# Changes to a minibinder against a hemin ABC transporter ATP-binding protein

A loop phenylalanine, lying between acidic side chains and a nonpolar stretch of helix, was the landmark of the binding site on the target, the hemin ABC transporter ATP-binding protein from Actinomycetes. All structures and binding outcomes here were predicted by computation, and none was measured in an experiment.

Target sequence, possibly one domain of the protein: MTKLTPGQALVARDVHVAIGGRPIVTDVDLELGAGEIVALVGPNGCGKSTLLSGLAGLRPLAAGSVTVAGADLGSLSPVELARRRALVTQSHREDNPFLVHEVVEMGRFPWSRTERAAQSAAVVEAALTQCDLLQVRDRPFSQLSGGQQARVALARALAQQTPILMLDEPTAALDIHHQERLLTILSERRHDGGAVLIVVHDLSLAAAYADRVLVMKGGTMVAAGPTRGVMTAELLSEVYEHPVLTWIHPDTGQFLVVPDRTAPGRATLGRTNGSAGYPPPVPRRSD

Starting binder, 65 residues: MDEEREEVEELFEQIAKKLPDDDDETFERFYNKLRDYFENNTLTESQLQNLITILTDLLQALEGD

Folding the sequences together gives this model.
């Protein structure tokens, strides 16, 4: 795996992305650090997948610049880029002629003409093991469920062994067991100095696993920072146009973020608080 | 449709030119499976786009840095 220099793994400045001449992402700055999980959240259609595509080099930028593991995105060949970042796209059921292990082997393509090619069999085996795919390794990919196909996509990206991992809603097709397994894998990547940028639909997953959160609305970044400072009931209620509740679970200490399902205009969550200025209450049980 | 099929054929031609210079049997195996899949099936537009993606990745790996 290519080592990240200390500091910023991905830097975006003044990024604009257009589709068919129509502006979708406007004036986005962001930074992703080594050893960090950053979650990108926001309403559907606000530009998250389009931004991710631009950062990954899959879609040209209308303006601005991106640095990927120390190199300008525009100066990298496709294979050089593939050695710096891996992308798990939002899963769709796919049909192809390959066995599961062969799909995972595609993650080794960027390394095939390097000394690392000797490691490829072991790397593929490890990725299959991490994603709980050993039992189906010889099954045709097309016979898998959508959730199994999503796990194969993750395994392929892990086999690429890049310092930067980008994921577009990777939990959408997974049950809770495999969601938690994926997020544990990402936490291990972070611990080992990897950089992770993840688009999630479930705010509770961002709240639980992200070091920092980036909030998009209407094609722009409306907030960015440490997870608990950004994921407030006030901001999220405004962004998602529905009351959102936050609290610290009294038994586990987990930071929880959920929609208020009882009615529009509901005040903050059911815990009592005396906050002036109306930010979410600071957890009173953090002793 | 016919444009996607033409793009697939062009990618197969480009990859075939690179295979004789590469001793890695893995790439040849992937090429042969993709060729058989394309020739022996009636593919939808979605399947053709996925095939284009895979063939593009394979070509990029064969071209190197």
């Amino acid at each position: 795996m290519t080592k990240l220099t200390p500091g910023q793994a991905l830097v975006a400045r003044d990024v604009h992305v257009a589709i068919g001449g129509r502006p979708i992402v406007t004036d986005v700055d962001l930074e992703l650090g080594a050893g960090e999980i950053v979650a990108l959240v926001g309403p559907n259609g606000c530009g998250k997948s389009t931004l991710l595509s631009g950062l990954a080099g899959l879609r040209p930028l209308a303006a601005g610049s991106v640095t990927v593991a120390g190199a300008d995105l525009g100066s990298l060949s496709p294979v050089e880029l593939a050695r710096r970042r891996a992308l798990v796209t939002q899963s769709h059921r796919e049909d192809n002629p390959f066995l599961v292990h062969e799909v995972v082997e595609m993650g080794r393509f960027p390394w095939s003409r390097t000394e690392r090619a000797a490691q490829s069999a072991a790397v593929v085996e490890a990725a299959l093991t991490q994603c709980d795919l050993l039992q189906v390794r010889d099954r045709p990919f097309s016979q898998l469920s959508g959730g199994q196909q999503a796990r194969v996509a993750l395994a392929r990206a892990l086999a690429q062994q890049t310092p930067i991992l980008m994921l577009d809603e990777p939990t959408a097709a997974l049950d809770i067991h495999h969601q938690e397994r994926l997020l544990t894998i990402l936490s291990e990547r972070r611990h080992d100095g990897g950089a992770v940028l993840i688009v999630v639909h479930d705010l509770s997953l961002a709240a639980a696993y992200a070091d920092r959160v980036l909030v998009m609305k209407g094609g722009t970044m409306v907030a960015a920072g440490p997870t608990r400072g950004v994921m407030t009931a006030e901001l999220l209620s405004e962004v998602y146009e529905h009351p959102v509740l936050t609290w610290i679970h009294p038994d586990t200490g987990q930071f929880l973020v959920v929609p208020d399902r009882t009615a529009p205009g509901r005040a903050t969550l059911g815990r009592t608080n005396g906050s002036a200025g109306y930010p979410p209450p600071v957890p009173r049980r953090s002793d | 449709m016919d444009e996607e099929r033409e793009e697939v054929e062009e990618l197969f031609e480009q990859i075939a030119k690179k295979l004789p210079d590469d001793d890695d049997e893995t790439f040849e195996r992937f090429y042969n499976k993709l060729r058989d899949y394309f020739e022996n099936n009636t593919l939808t537009e979605s399947q053709l786009q996925n095939l284009i993606t895979i063939l593009t990745d394979l070509l990029q790996a064969l071209e190197g840095d």

That phenylalanine was target F98. In the starting model, binder F30, K33 and L34 on helix 2 and I54 on helix 3 gathered around it. Binder F27, F30, L58 and A61 met target F109, while binder R29 and K33 paired with target glutamates. Each mutant was made from the reference, meaning the best design up to that point, and compared with it.

## N50S

N50S, in binder helix 3, was predicted to be neutral. Asparagine and serine both only grazed target E94 and D95, so the shorter side chain probably had little to lose. Binder L34 also slipped off target P97. The starting design remained the reference.

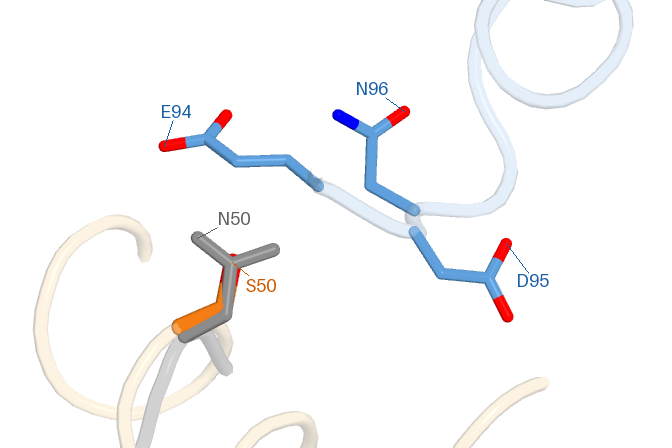
Binder N50S near target E94, D95 and N96, with the old side chain gray, the new one orange and the target residues blue. Here and below, any dashes link polar atoms that lie close in one sampled model; the discussion ignores those that don't recur across predictions.

## N50T and G64W

Together, N50T in helix 3 and G64W in the binder's C-terminal loop were expected to reduce affinity. Threonine stayed at the fringe of target E94 and D95, while tryptophan lay against target V79 and R113, where glycine had only brushed V79. Elsewhere, binder Y37 lost its hydrogen bond to the target D95 side chain, the binder L62 backbone lost its bond to target R113, and binder K33 replaced L34 against target P97. These losses may have outweighed the added packing, but neither change could be blamed alone. Both were dropped.

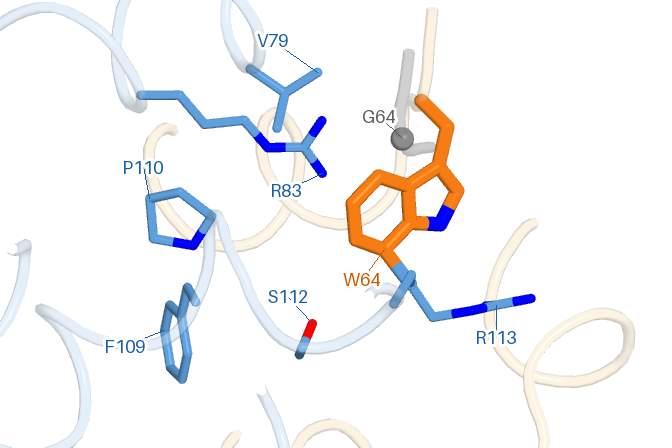
Binder G64W with target V79, R83, F109, P110, S112 and R113.

## Q60I

The helix 3 change Q60I was predicted to be beneficial. Glutamine had rested on target P78, whereas isoleucine covered both P78 and V79. Proline and valine have nonpolar side chains, so a branched hydrocarbon probably suited them better than an amide, which is costly to remove from water. This mutant became the reference.

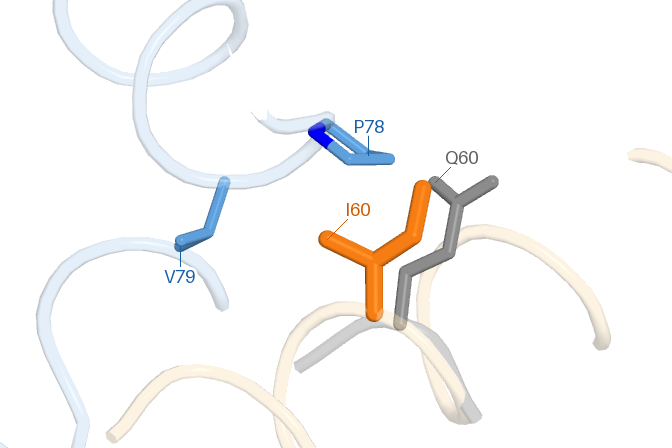
Binder Q60I beside target P78 and V79.

## Y37W and L58I

Combining Y37W in helix 2 with L58I in helix 3 was expected to enhance affinity. Tryptophan gave up the tyrosine's hydrogen bond to the target D95 backbone but spread over N96 as well as D95 and P97. Isoleucine sat against target F109, as leucine had. Broader coverage of the loop or a better fit at F109 could have accounted for the gain, and this mutant did not separate them. Both changes joined Q60I in the reference.

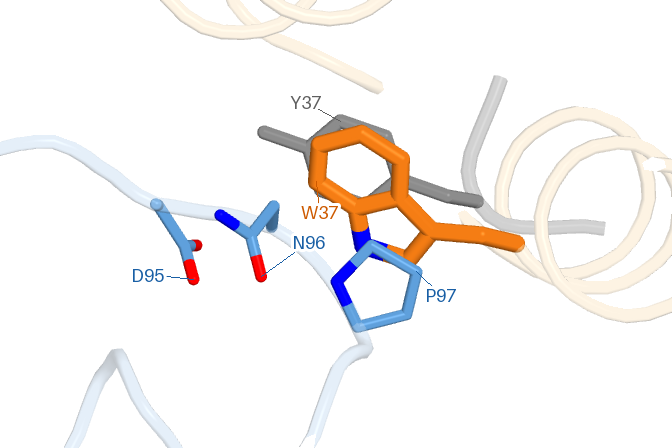
Binder Y37W with target D95, N96 and P97.

## D22T

For D22T, in a binder loop, the prediction was neutral. Neither aspartate nor threonine made lasting contact with the target, which probably explained why removing the charge mattered little. The reference kept D22.

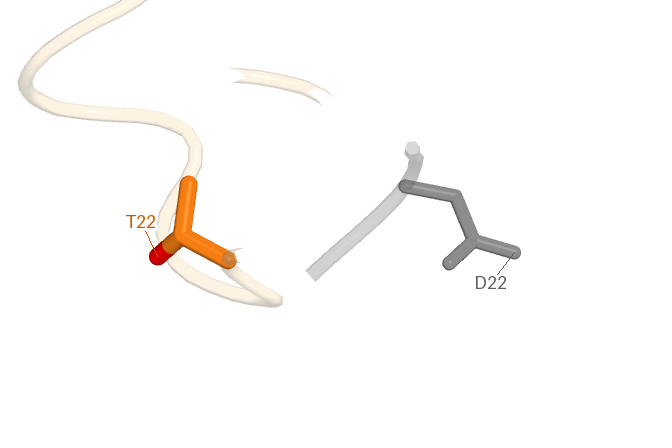
Binder D22T, with the old binder laid onto the new pose and no target residue near enough to draw.

## Q47R

Q47R, early in helix 3, was expected to leave affinity about the same. Glutamine had leaned on target D95 and hydrogen-bonded to it, and arginine formed a salt bridge there instead. One polar interaction seemed to be worth about as much as the other, and the change was not kept.

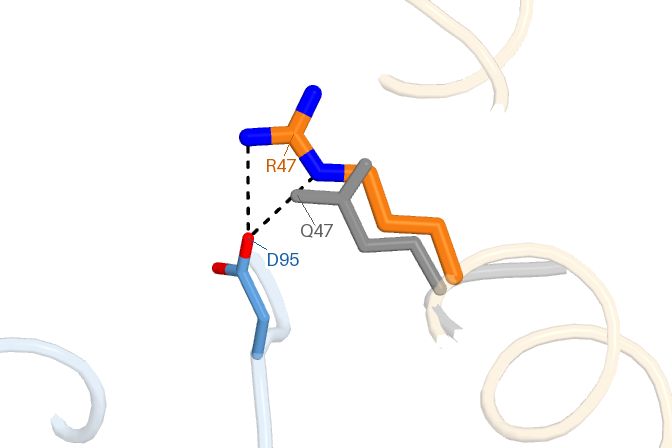
Binder Q47R next to target D95.

## R29Y

The R29Y mutant, altered in helix 2, was predicted to be neutral. Arginine's salt bridges to target E102 and E105 gave way to a tyrosine that lay against E102 and hydrogen-bonded to it. Binder F30 lost touch with target E105, while binder K33 gained packing against target P97 and a hydrogen bond to its backbone. The new contacts may have offset the lost charge pairs. R29 stayed.

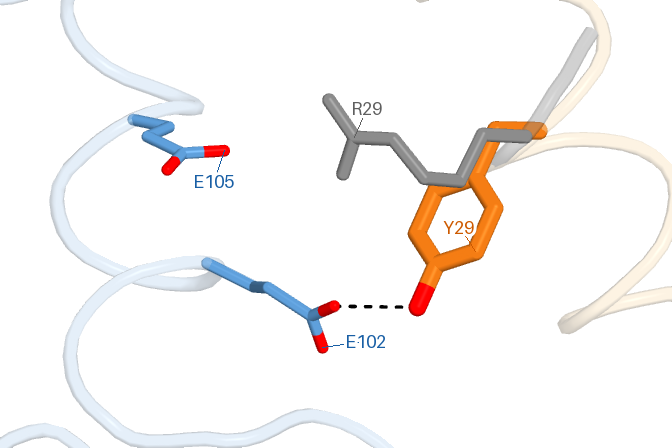
Binder R29Y with target E102 and E105.

## W37R

W37R in helix 2 was predicted to be deleterious. Arginine still lay along target D95, N96 and P97, and added a salt bridge to D95 and a hydrogen bond to its backbone. Binder D22 also paired with target R113, but binder N50 lost its hydrogen bond to the D95 backbone and binder F30 left target E105. The contacts did not clearly explain the result, though a flexible, charged chain may have covered the loop less well than a rigid ring. The reference retained W37.

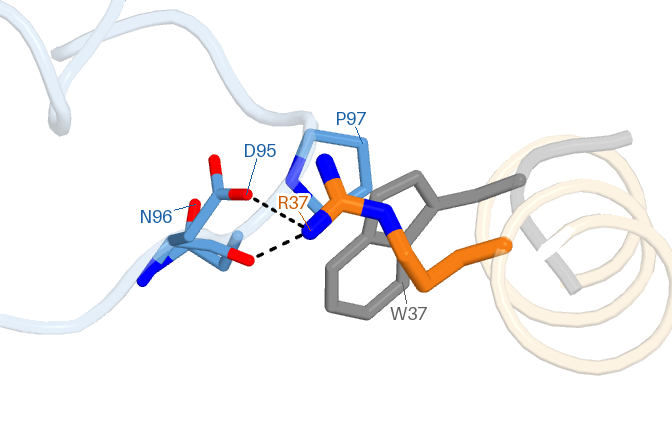
Binder W37R alongside target D95, N96 and P97.

## I54L and L62P

The paired helix 3 changes I54L and L62P were expected to reduce affinity sharply. Leucine kept the isoleucine's contacts with target F98 and M106. Proline settled against target V79 and P110, where L62 had only skimmed target R113. Binder P20 and D57 gained contacts with target R113 and R156, respectively, and binder F30 lost target E105. Proline lacks the backbone amide hydrogen that helices use and may have distorted the end of helix 3, although a poor fit of L54 could not be excluded. Neither change was kept.

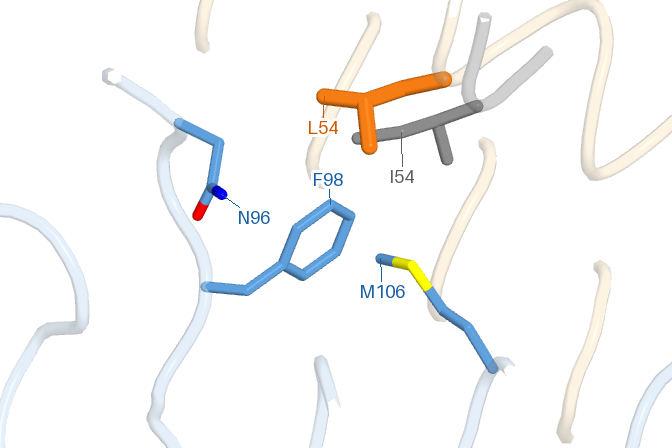
Binder I54L with target N96, F98 and M106.

## T26K

T26K in helix 2 was expected to make no appreciable difference to affinity. Threonine had scarcely reached target E105, while lysine ran alongside it and formed a salt bridge. Water competes for exposed charges, and ordering a long side chain has a cost, which may have cancelled the gain. The reference was unchanged.

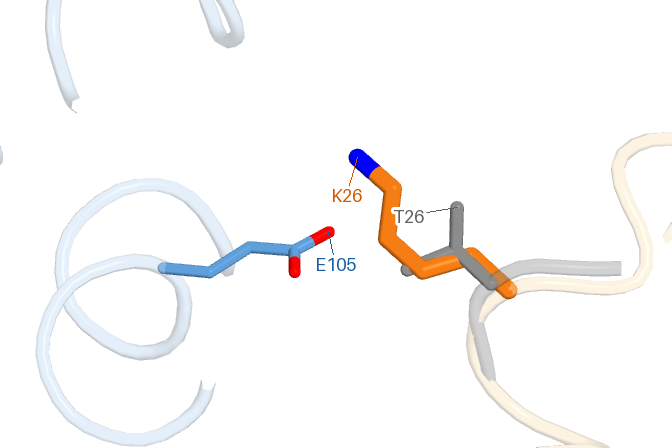
Binder T26K beside target E105.

## F30N

The helix 2 change F30N was predicted to be strongly deleterious. Phenylalanine had nestled among target F98, E102, E105, M106 and F109. With asparagine, the binder could not be placed reliably on the target, so no new contacts could be assigned. A small amide probably could not fill the nonpolar centre of the interface. The change was discarded.

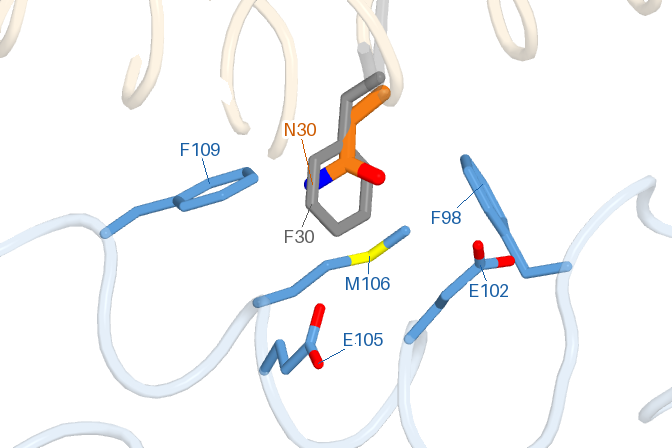
Binder F30N with target F98, E102, E105, M106 and F109.

## A61G

A61G, late in helix 3, came out neutral in the prediction. The alanine methyl had rested on target F109, while glycine made only glancing contact with F109 and R113. That methyl apparently contributed little, perhaps because larger binder side chains also met F109. The reference kept alanine.

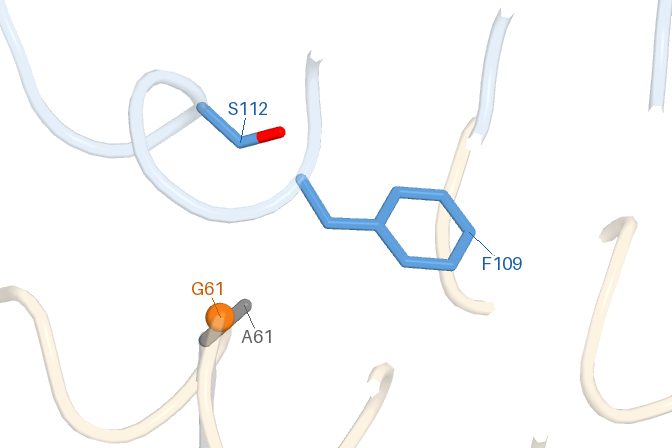
Binder A61G near target F109 and S112.

## T53R

With T53R in helix 3, affinity was expected to hold steady. Threonine had no persistent target contact. Arginine reached target E94 to form a salt bridge but also came close to the positive charge of target R156, so attraction and repulsion may have balanced. The change was not carried forward.

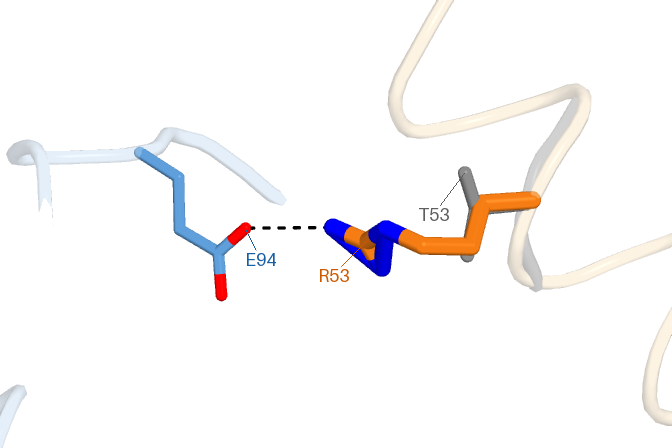
Binder T53R with target E94.

## F30Y

F30Y in helix 2 was predicted to be neutral. The ring stayed against target F98, E102, M106 and F109, and tyrosine added hydrogen bonds to E105 and the E102 backbone. Set beside F30N, this suggested that the ring was what mattered, with the hydroxyl's bonds perhaps only repaying the cost of its removal from water. F30 remained in the reference.

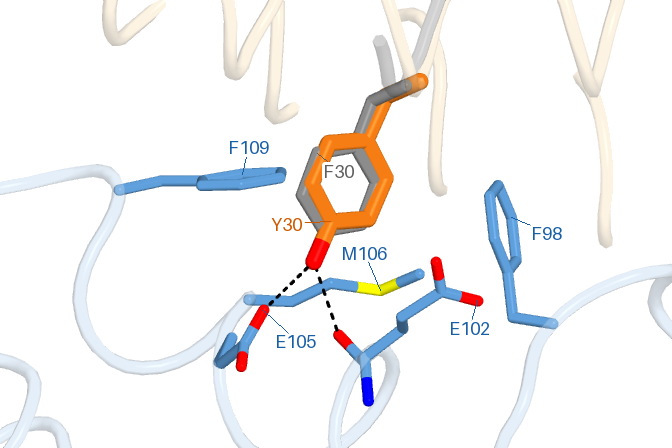
Binder F30Y among target F98, E102, E105, M106 and F109.

## W37Y

The reversion W37Y in helix 2 was expected to leave affinity essentially unaltered. Tyrosine traded tryptophan's packing on target D95 and N96 for hydrogen bonds to the D95 side chain and backbone, while still touching P97. The rings thus appeared comparable when I58 was present. This hinted that L58I had contributed to the earlier joint gain, although its contacts did not show why. The reference kept W37.

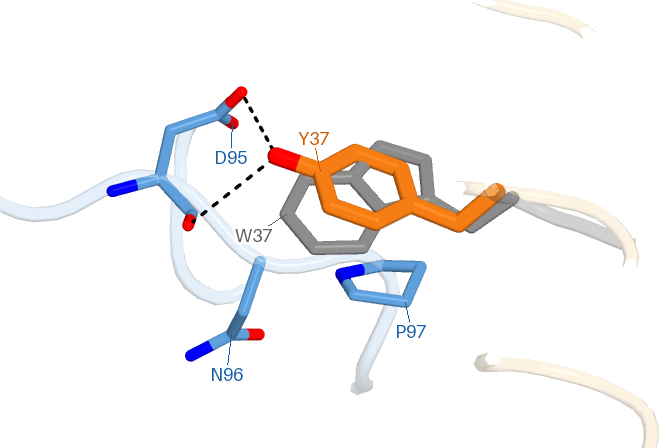
Binder W37Y with target D95, N96 and P97.

## L34W and A61E

L34W in helix 2 and A61E in helix 3 were together predicted to be severely deleterious. Leucine had fitted against target P97 and F98, and alanine against target F109, but the mutant gave no trustworthy bound arrangement. Tryptophan may have crowded the loop, or glutamate may have brought a charge onto a nonpolar surface. Their effects could not be separated, and both were dropped.

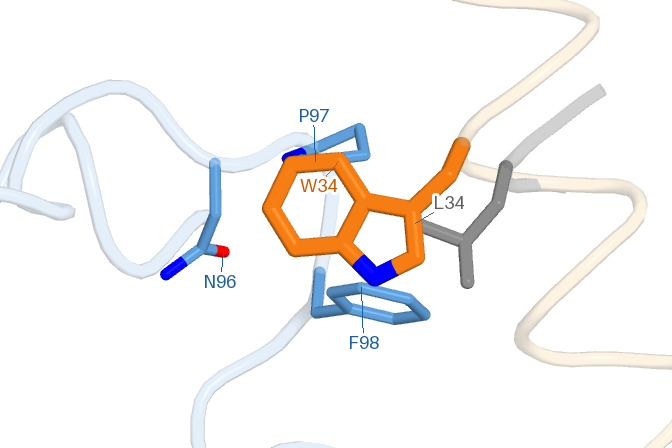
Binder L34W with target N96, P97 and F98.

## The final design and what the target wanted

The best design carried Y37W, L58I and Q60I. It had a confidently modelled interface and was predicted to bind better than the start.

Final sequence: MDEEREEVEELFEQIAKKLPDDDDETFERFYNKLRDWFENNTLTESQLQNLITILTDILIALEGD

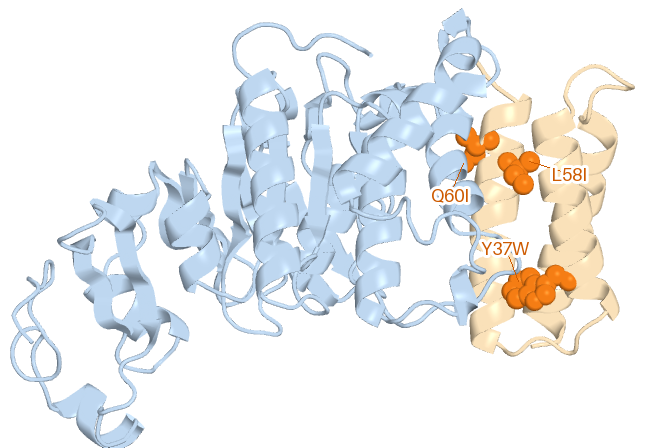
The whole final complex, with the target pale blue, the binder pale orange and the side chains changed by Y37W, L58I and Q60I as orange spheres.

The predictions favored a nonpolar core over target F98, M106 and F109, centred on an aromatic ring at binder position 30, either phenylalanine or tyrosine. Binder F27, L34, I54 and I58 surrounded it with hydrophobic side chains, and position 61 accepted alanine or glycine. At one edge, isoleucine at binder position 60 suited target P78 and V79 better than glutamine did. At the other, the target loop from D95 to P97 accepted tryptophan or tyrosine at binder position 37, while arginine fared worse.

Polar binder residues lined the rim, with R29 and K33 facing target glutamates, Q47 and N50 bonding to target D95, and D65 pairing with target R83. New salt bridges from binder positions 26, 47 and 53 brought no predicted gain. The predictions argued against a small polar residue at position 30 and against arginine at 37. They also disfavored N50T with G64W and, far more strongly, I54L with L62P and L34W with A61E. Proline within helix 3, extra bulk at position 34 and charge at position 61 were the likely hazards in those last pairs, though none was tested alone.